Fitting a nanobody to a mixed surface on a CBS domain protein

A surface that mixes exposed backbone, hydrocarbon and charge poses a chemical problem: a binder must cover the greasy parts without stranding polar groups that lose their water. This site, on a CBS domain-containing protein from Gammaproteobacteria, is such a surface. It joins the loops and short helix at the N-terminus to a C-terminal helix bearing both nonpolar and charged side chains.

Target sequence: MITNPQTAADIMTSDVISVRPTTTIAQARALMNTHSIRHLPVVDEGDRFVGVVTQKAMLAEILRITDQFGIQGVASQTEQRPVSEILGKDVETIQPQLSLVEAGKFFLECKHGSLPVLEDGRLVGILTSADFVKLSVALLERA

Starting nanobody: EVQLVESGGGLVQAGGSLRLSCVASGISKGMEFAAWYRQPPGNERDWVATILNNVIFYADSVKGRFTVSRDNAKNTLYLQMNSLEPEDTATYYCWDVGRGIWGQGTLVTVSS

Predicted starting complex, target first:
């Protein structure tokens, strides 16, 4: 039982929905919609972190497909294309032990809405700027 | 549609214990950001405890006596209340803070 949060591990989401690099764009889109998530971590067979598929990258790719194949071609193309084609290359990650002060500064300084949390290269959680809003609400209720 | 249903309230003597449950229906992911509140008769709702992912916060008045836990497989939030005092008499509500949804409440009466 943690009552005084200090690190990313304390407030991060630990039960992270993730996919494989070979997961199709259609499957990833469905997962994002079903779970109302905007960032989908990608892990390999050994649960090692490979990258993140963002809603922004997903929508950009669908627009490109629409331009090339028309709206009628979107379903077939997204069912064939793996998410490895749209992975972000500049993904910042953090360790579970990173202080919440440092993580908060990161969100204030950067444009990213989420930070994958890695331990020895394995995905163990995800921390978001929304988690800080939730933490603020919880702390204000306690005061 | 998401609904929260509390249960486990009742009449108990001072010093006794009760375990409240809050079952969430219509959700695909567990109750990651949720809280217990209580409303004593004739008074406003008071905050009791909040769970946010891996951390739990308690009001000073219940710390050490009340324990929050959850079972994400059952979409259920629990409040174990020990060493109950007459001042704990209230209708207890669970609140899914992330979704903004309240349960209907369950009455706890602690007699002296």
């Amino acid at each position: 039982m943690i009552t005084n949060p200090q690190t990313a591990a304390d407030i991060m989401t630990s039960d992270v929905i993730s996919v494989r690099p070979t997961t199709t764009i259609a499957q990833a889109r469905a997962l994002m919609n079903t779970h109302s998530i905007r960032h989908l971590p990608v892990v390999d067979e050994g649960d090692r972190f490979v990258g993140v598929v963002t809603q922004k990258a997903m929508l950009a790719e669908i627009l490109r497909i629409t331009d090339q194949f028309g709206i009628q071609g979107v379903a077939s193309q997204t069912e064939q294309r793996p998410v490895s084609e749209i992975l972000g290359k500049d993904v910042e990650t953090i360790q579970p032990q990173l202080s919440l002060v440092e993580a908060g500064k990161f969100f204030l300084e950067c444009k990213h809405g989420s930070l994958p949390v890695l331990e020895d290269g394995r995905l163990v959680g995800i921390l978001t700027s929304a988690d800080f809003v939730k933490l603020s609400v919880a702390l204000l209720e306690r005061a | 549609e998401v609904q929260l249903v509390e249960s486990g309230g009742g009449l108990v003597q001072a010093g006794g214990s009760l375990r409240l449950s809050c079952v969430a229906s219509g959700i695909s992911k567990g109750m990651e950001f949720a809280a217990w509140y209580r409303q004593p008769p004739g008074n406003e709702r008071d905050w009791v405890a909040t769970i946010l992912n891996n951390v739990i916060f308690y009001a000073d008045s219940v710390k050490g006596r009340f324990t929050v836990s959850r079972d994400n497989a059952k979409n259920t939030l629990y409040l174990q209340m020990n060493s109950l005092e007459p001042e704990d008499t209230a209708t207890y509500y669970c609140w899914d803070v992330g979704r903004g949804i309240w349960g209907q409440g369950t009455l706890v009466t602690v007699s002296s």

All structures and outcomes here are a model's predictions, plausible but untested by experiment. Residues are numbered sequentially along each chain, without an antibody numbering scheme.

At the start, the binder's CDR2 runs along the target's N-terminal stretch and reaches across to the C-terminal helix. That helix also meets the binder's Phe33, in CDR1, and framework residues Tyr37 and Trp47. Each variant is built on the best design so far, called the working design, and compared with it.

The first variant, F33G/T50V/L52V, ranks far worse. In the starting binder, Phe33 covers target Lys134 and Val137, Thr50 hydrogen-bonds to target Glu141, and Leu52 lies against target Lys134 and Leu135. The mutations remove a ring and a hydroxyl and shorten a nonpolar side chain. Any could matter, and the model finds no reliable pose to inspect.

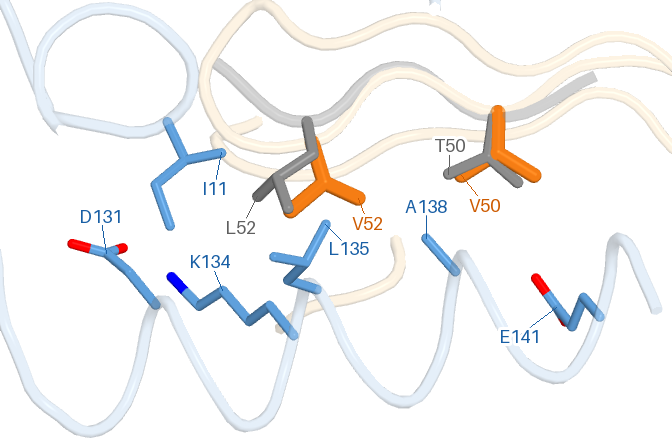
L52V and T50V overlaid on the earlier pose near target Lys134, Leu135 and Glu141, with old side chains gray, new ones orange and target residues blue. Throughout, dashed lines are the polar contacts of just the one model drawn; the text follows the consensus of the predictions, so the two can differ.

N53Q is predicted to bind much more weakly. The binder's Asn53, in CDR2, hydrogen-bonds to the backbone of target Ile11 and nestles against Ile11 and Met12. Glutamine keeps the amide but adds a methylene. Its placement is uncertain, though the extra length plausibly overshoots a backbone partner that cannot easily move.

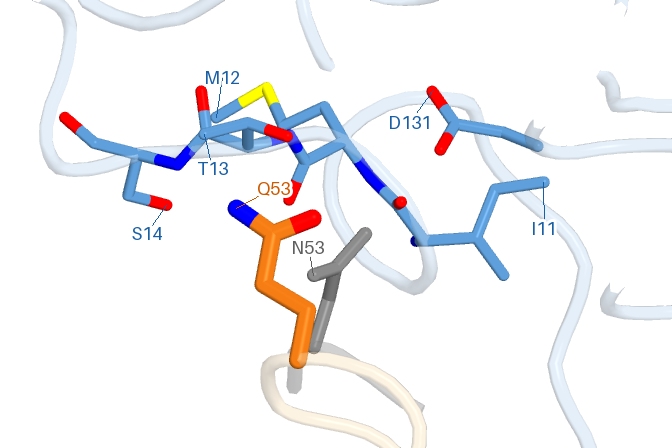
N53Q overlaid on the earlier pose, beside target Ile11 and Met12.

F33L/N54R/V55A ranks worse, with no dependable pose. Besides losing the Phe33 ring, it replaces Asn54, which hydrogen-bonds to target Ser14 and the backbone of Ala9, Asp10 and Met12. It also trims Val55, which touches target Ile2, Thr3 and Pro5. A long arginine may fit that polar niche poorly, but the effects cannot be separated.

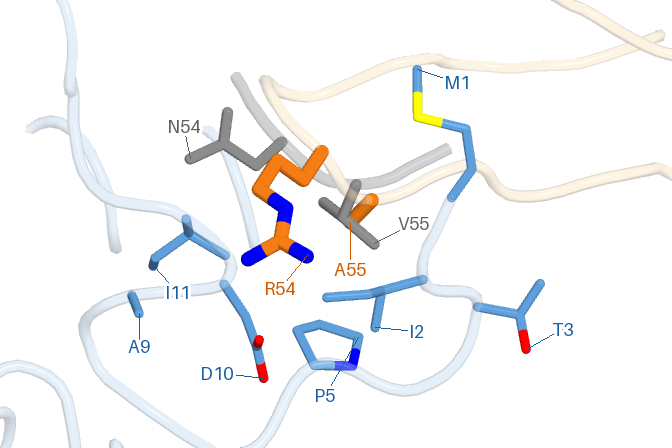
N54R and V55A near target Ile2, Pro5, Ala9 and Asp10.

With I56M, the binder is less likely to bind, by the model. Its Ile56 rests on target Met1 and pairs backbone to backbone with Ile2. The variant cannot be placed confidently, but flexible methionine may support this strand-like pairing less well than a beta-branched residue.

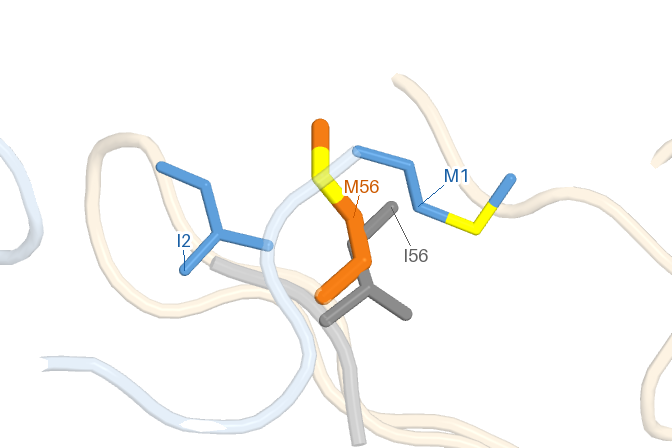
I56M beside target Met1 and Ile2.

S28H/F33W/F57L is predicted to be deleterious. The binder's Ser28, in CDR1, only grazes target Thr34 and His35, whereas Phe57, in CDR2, sits among target Pro5, Leu135, Ala138, Leu139 and Arg142. Phe57 shrinks while Phe33 grows, and without a trustworthy pose the loss cannot be assigned.

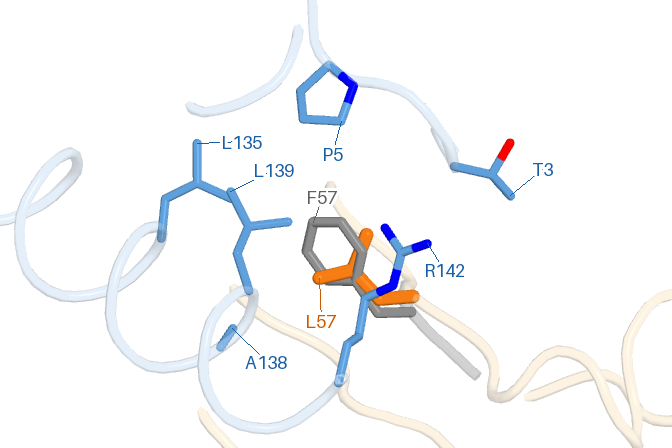
F57L among target Pro5, Leu135, Ala138, Leu139 and Arg142.

F57W ranks far worse. The binder's phenyl ring bridges the target's N-terminal loop and C-terminal helix in a largely nonpolar pocket. Tryptophan yields no convincing pose, suggesting that its wider ring does not fit.

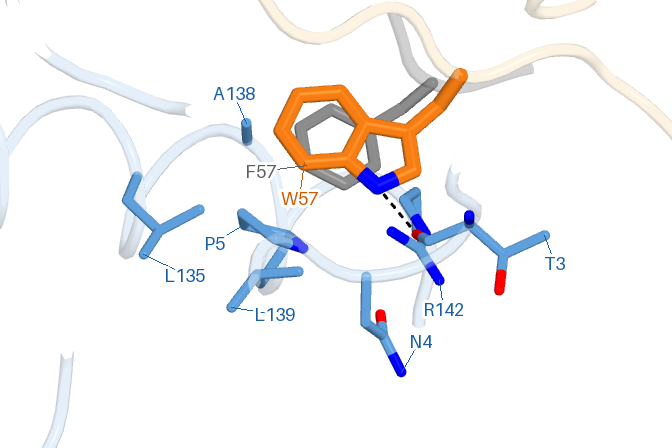
F57W with target Pro5, Leu135, Leu139 and Arg142.

On its own, F57L is predicted to weaken binding, and again the pose is unresolved. Leucine is nonpolar but smaller and not flat, so it may underfill the same pocket. With both substitutions faring poorly, shape appears to matter here alongside hydrophobicity.

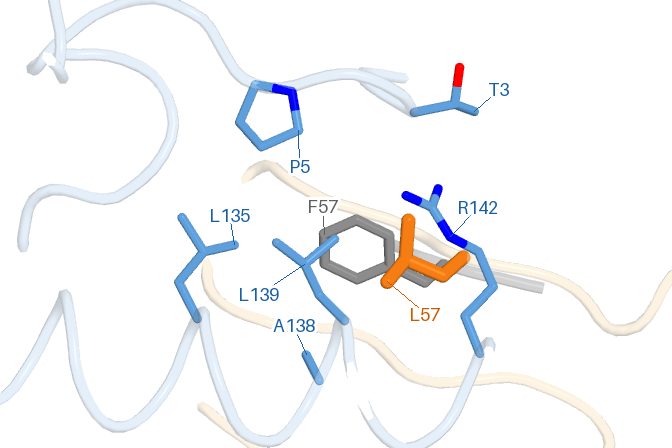
F57L with target Pro5, Leu135, Ala138 and Leu139.

F33E ranks better and becomes the working design. The binder's Glu33 gives up the contact with target Val137 but still lies along Lys134, now forming a salt bridge with it. That pairing probably outweighs the like charge of target Asp131 nearby. Elsewhere, binder Thr50 meets target Ala138 and binder Val97 meets Lys134, while Asn54 loses its backbone bond to target Asp10.

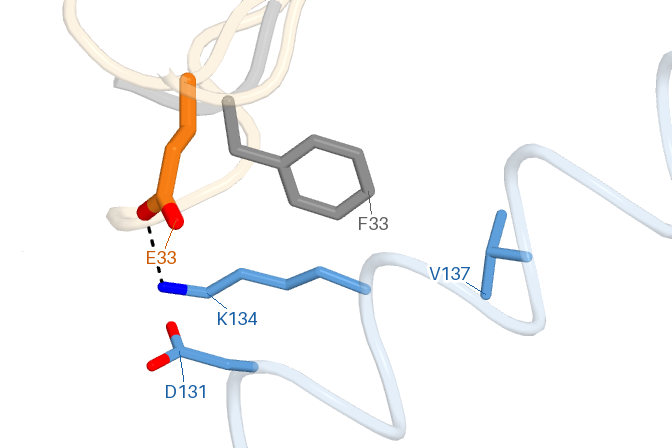
F33E near target Asp131, Lys134 and Val137.

N54S is predicted to bind far more weakly. In the working design, the binder's Asn54 pairs through its backbone with target Ile2. Serine could do that too, so this contact does not explain the result, and the variant has no reliable pose. The amide may help shape the CDR2 turn or reach nearby polar groups.

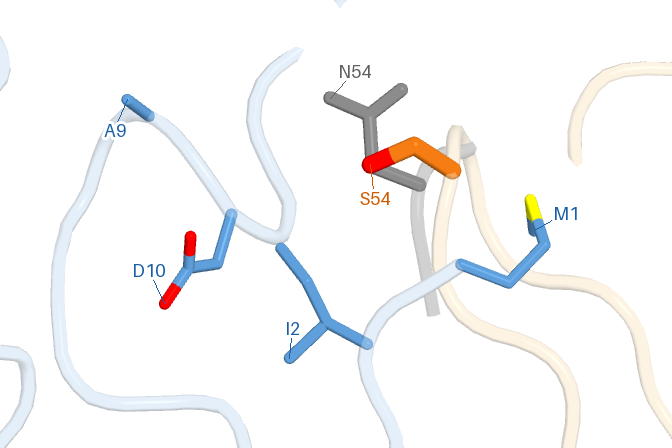
N54S overlaid on the earlier pose, near target Ile2, Ala9 and Asp10.

L52F ranks worse. The new ring touches target Lys134 and Leu135, just as leucine does, but its neighbors shift. Binder Asn53 gains contacts with target Met12 and Asp131, and binder Val55 trades target Ile2 and Asp10 for Ile11. The added bulk may displace the loop, although these mixed changes give no clear cause.

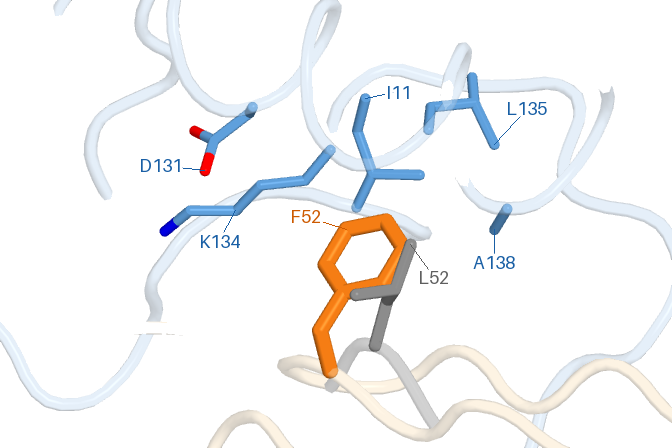
L52F beside target Ile11, Lys134 and Leu135.

L52F/N53T/F57W makes binding much less likely, by the model, and leaves the pose undetermined. It combines two enlargements that each rank worse alone with replacement of Asn53, here bonded to the backbone of target Ile11 and Met12. Threonine's own effect cannot be read from this.

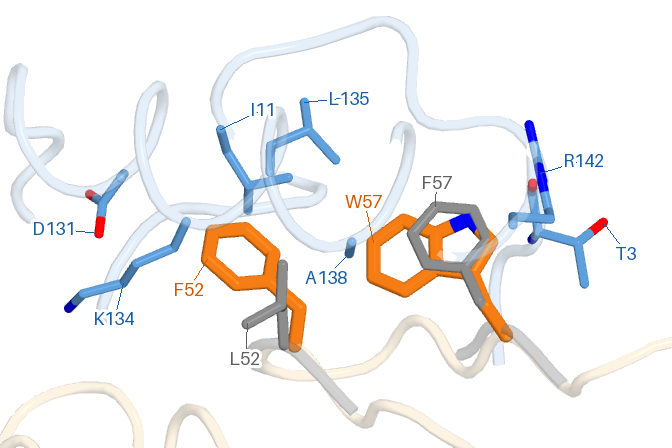
F57W and L52F overlaid on the earlier pose, near target Lys134, Leu135 and Arg142.

V55A is predicted to bind more tightly and is carried forward alongside Glu33. The binder's Val55 presses on target Ile2, Pro5 and Asp10. Alanine keeps the Pro5 contact and forms a backbone hydrogen bond with Asp10. Binder Asn54 also regains its backbone bond to Asp10, and binder Lys29 reaches the backbone of target Asp15. A smaller side chain seems to let the main chains approach, which can be worth more than the packing given up.

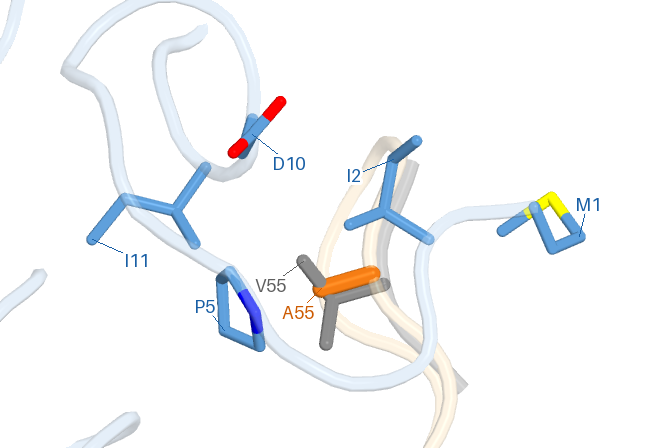
V55A near target Ile2, Pro5 and Asp10.

On this new background, I56M ranks far worse. Methionine keeps the contact with target Met1 and the backbone pairing with Ile2, but loses Thr3. Binder Asn53 switches its bond from target Ile11 to Met12, binder Ile51 leaves target Met1, and Lys29 loses its backbone bond to target Asp15. Although binder Ala55 and Tyr58 gain contacts, the pattern suggests a loop that is less well seated.

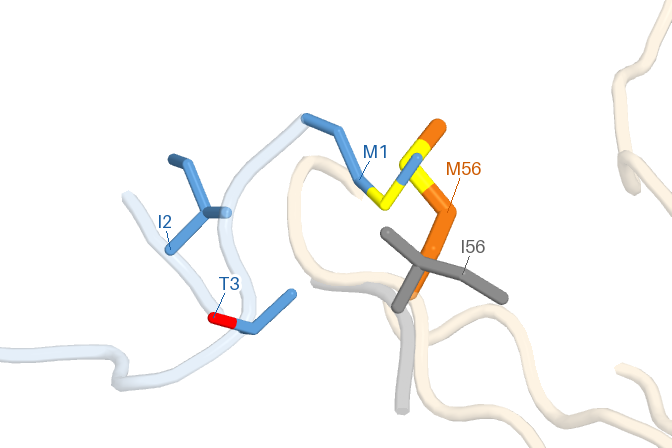
I56M with target Met1, Ile2 and Thr3.

I56V is predicted to be neutral, so Ile56 stays. Valine likewise keeps target Met1 and Ile2 and loses Thr3, and a salt bridge from binder Lys29 to target Asp15 disappears. Losing Thr3 therefore seems insufficient to explain methionine's result. The beta branch shared by valine and isoleucine, which favors an extended backbone, is a likelier explanation.

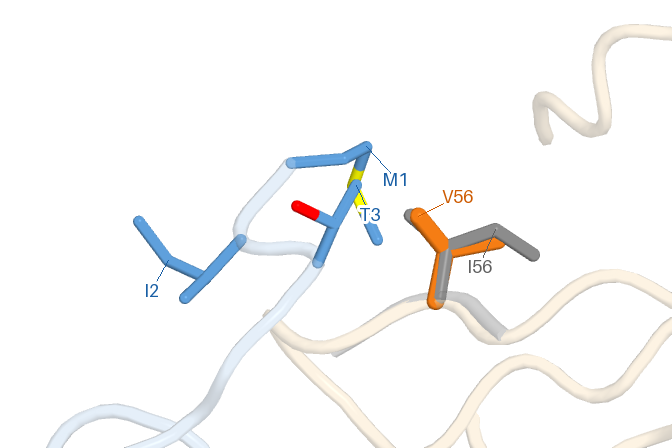
I56V with target Met1, Ile2 and Thr3.

S28G/N53L/F57I is predicted to be strongly deleterious and gives no credible pose. The binder's Ser28 merely brushes target His35. Leucine at 53 cannot make a side-chain hydrogen bond to target Ile11, and isoleucine at 57 removes the ring from its pocket. Either could contribute, but neither is isolated.

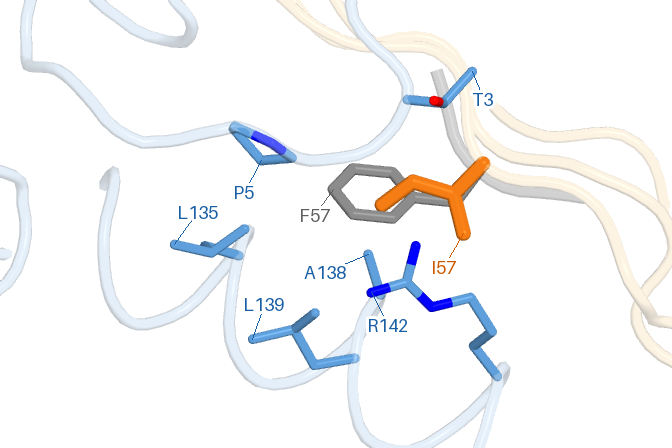
F57I overlaid on the earlier pose, among target Pro5, Leu135, Ala138 and Leu139.

E32D/E33F/V97Y ranks better and becomes the working design, retaining Ala55. Binder position 32 has no lasting target contact as either acid. Restored Phe33 gives up the salt bridge but covers target Lys134 and Val137 and removes the charge near Asp131. In CDR3, Val97 touches Lys134, whereas Tyr97 lies on Val137 and hydrogen-bonds to target Glu141, suiting a helix that is both greasy and charged.

Elsewhere, binder Leu52, Asn54 and Tyr58 gain contacts with target Ile11, Ser14 and Thr3, respectively, while Lys29 lets go of target Asp15 and Tyr37 packs less against Glu141. Since reverting position 33 undoes an earlier gain, Tyr97 is an appealing explanation, but only the combination is tested.

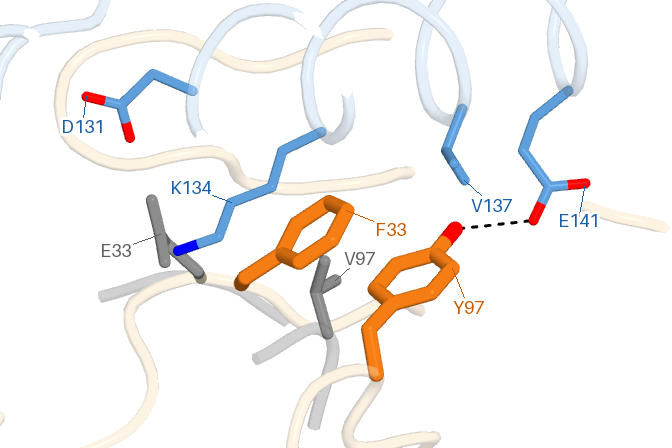
E33F and V97Y near target Lys134, Val137 and Glu141.

N53Q/N54L/F57Y is predicted to bind much more weakly, with no secure pose. It repeats the unfavorable glutamine, removes the Asn54 amide from beside target Ala9, Met12 and Ser14, and adds a hydroxyl to the ring in the nonpolar pocket. Their separate costs remain unknown.

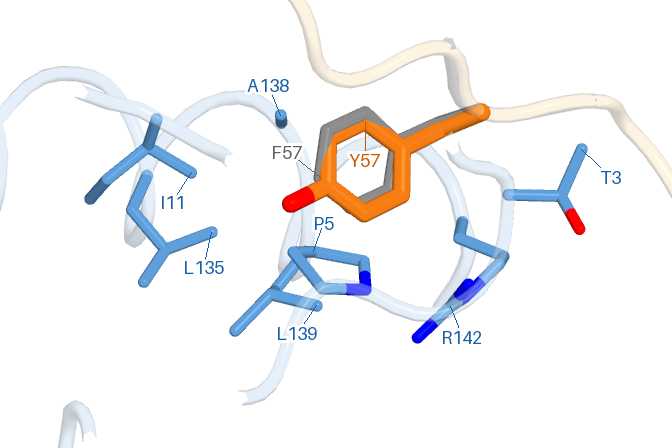
F57Y overlaid on the earlier pose, near target Pro5, Leu135 and Leu139.

N53S ranks about the same, and Asn53 is retained. Serine still touches target Ile11 but hydrogen-bonds to the backbone of Met12 instead. Binder Asn54 exchanges its bond to target Ser14 for a backbone bond to Asp10. Given glutamine's result, this position appears to need a short polar side chain, though not necessarily an amide.

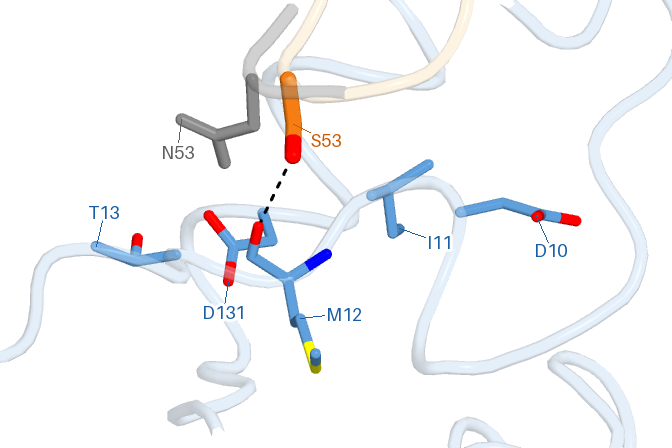
N53S beside target Asp10, Ile11 and Met12.

The best design overall carries E32D/V55A/V97Y, with Phe33 as in the original. It ranks far better than the start, and its predicted interface is moderately confident.

Final nanobody: EVQLVESGGGLVQAGGSLRLSCVASGISKGMDFAAWYRQPPGNERDWVATILNNAIFYADSVKGRFTVSRDNAKNTLYLQMNSLEPEDTATYYCWDYGRGIWGQGTLVTVSS

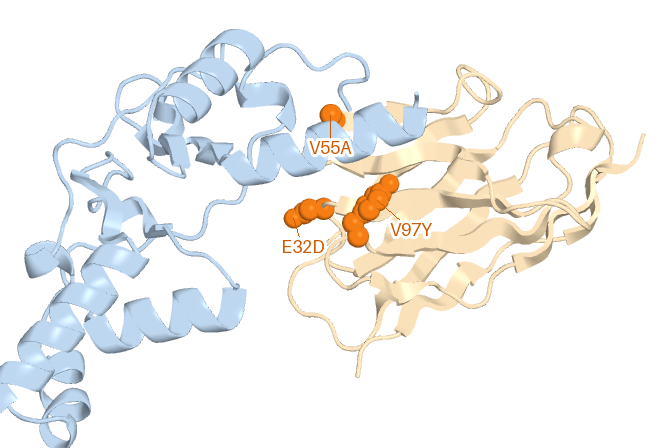
The final complex, with the target pale blue, the binder pale orange and side chains that differ from the start shown as orange spheres.

For this target, the predictions favor a closely fitted CDR2 that bonds to the exposed N-terminal backbone. On the binder, that means asparagine or serine at 53, asparagine at 54, a small alanine at 55, and beta-branched isoleucine or valine at 56. Leucine at 52 and phenylalanine at 57 supply nonpolar contact with target Leu135 and its neighbors.

Along the target's C-terminal helix, the predictions favor either glutamate at binder position 33 to pair with Lys134 or, in the best combination, Phe33 with Tyr97 to cover Val137 and bond to Glu141. The binder's Tyr37 and Trp47 also meet Glu141, though neither is varied. The changes to avoid, by the model, are added bulk at 52, a longer amide at 53, serine at 54, methionine at 56, and either a larger ring or no ring at 57.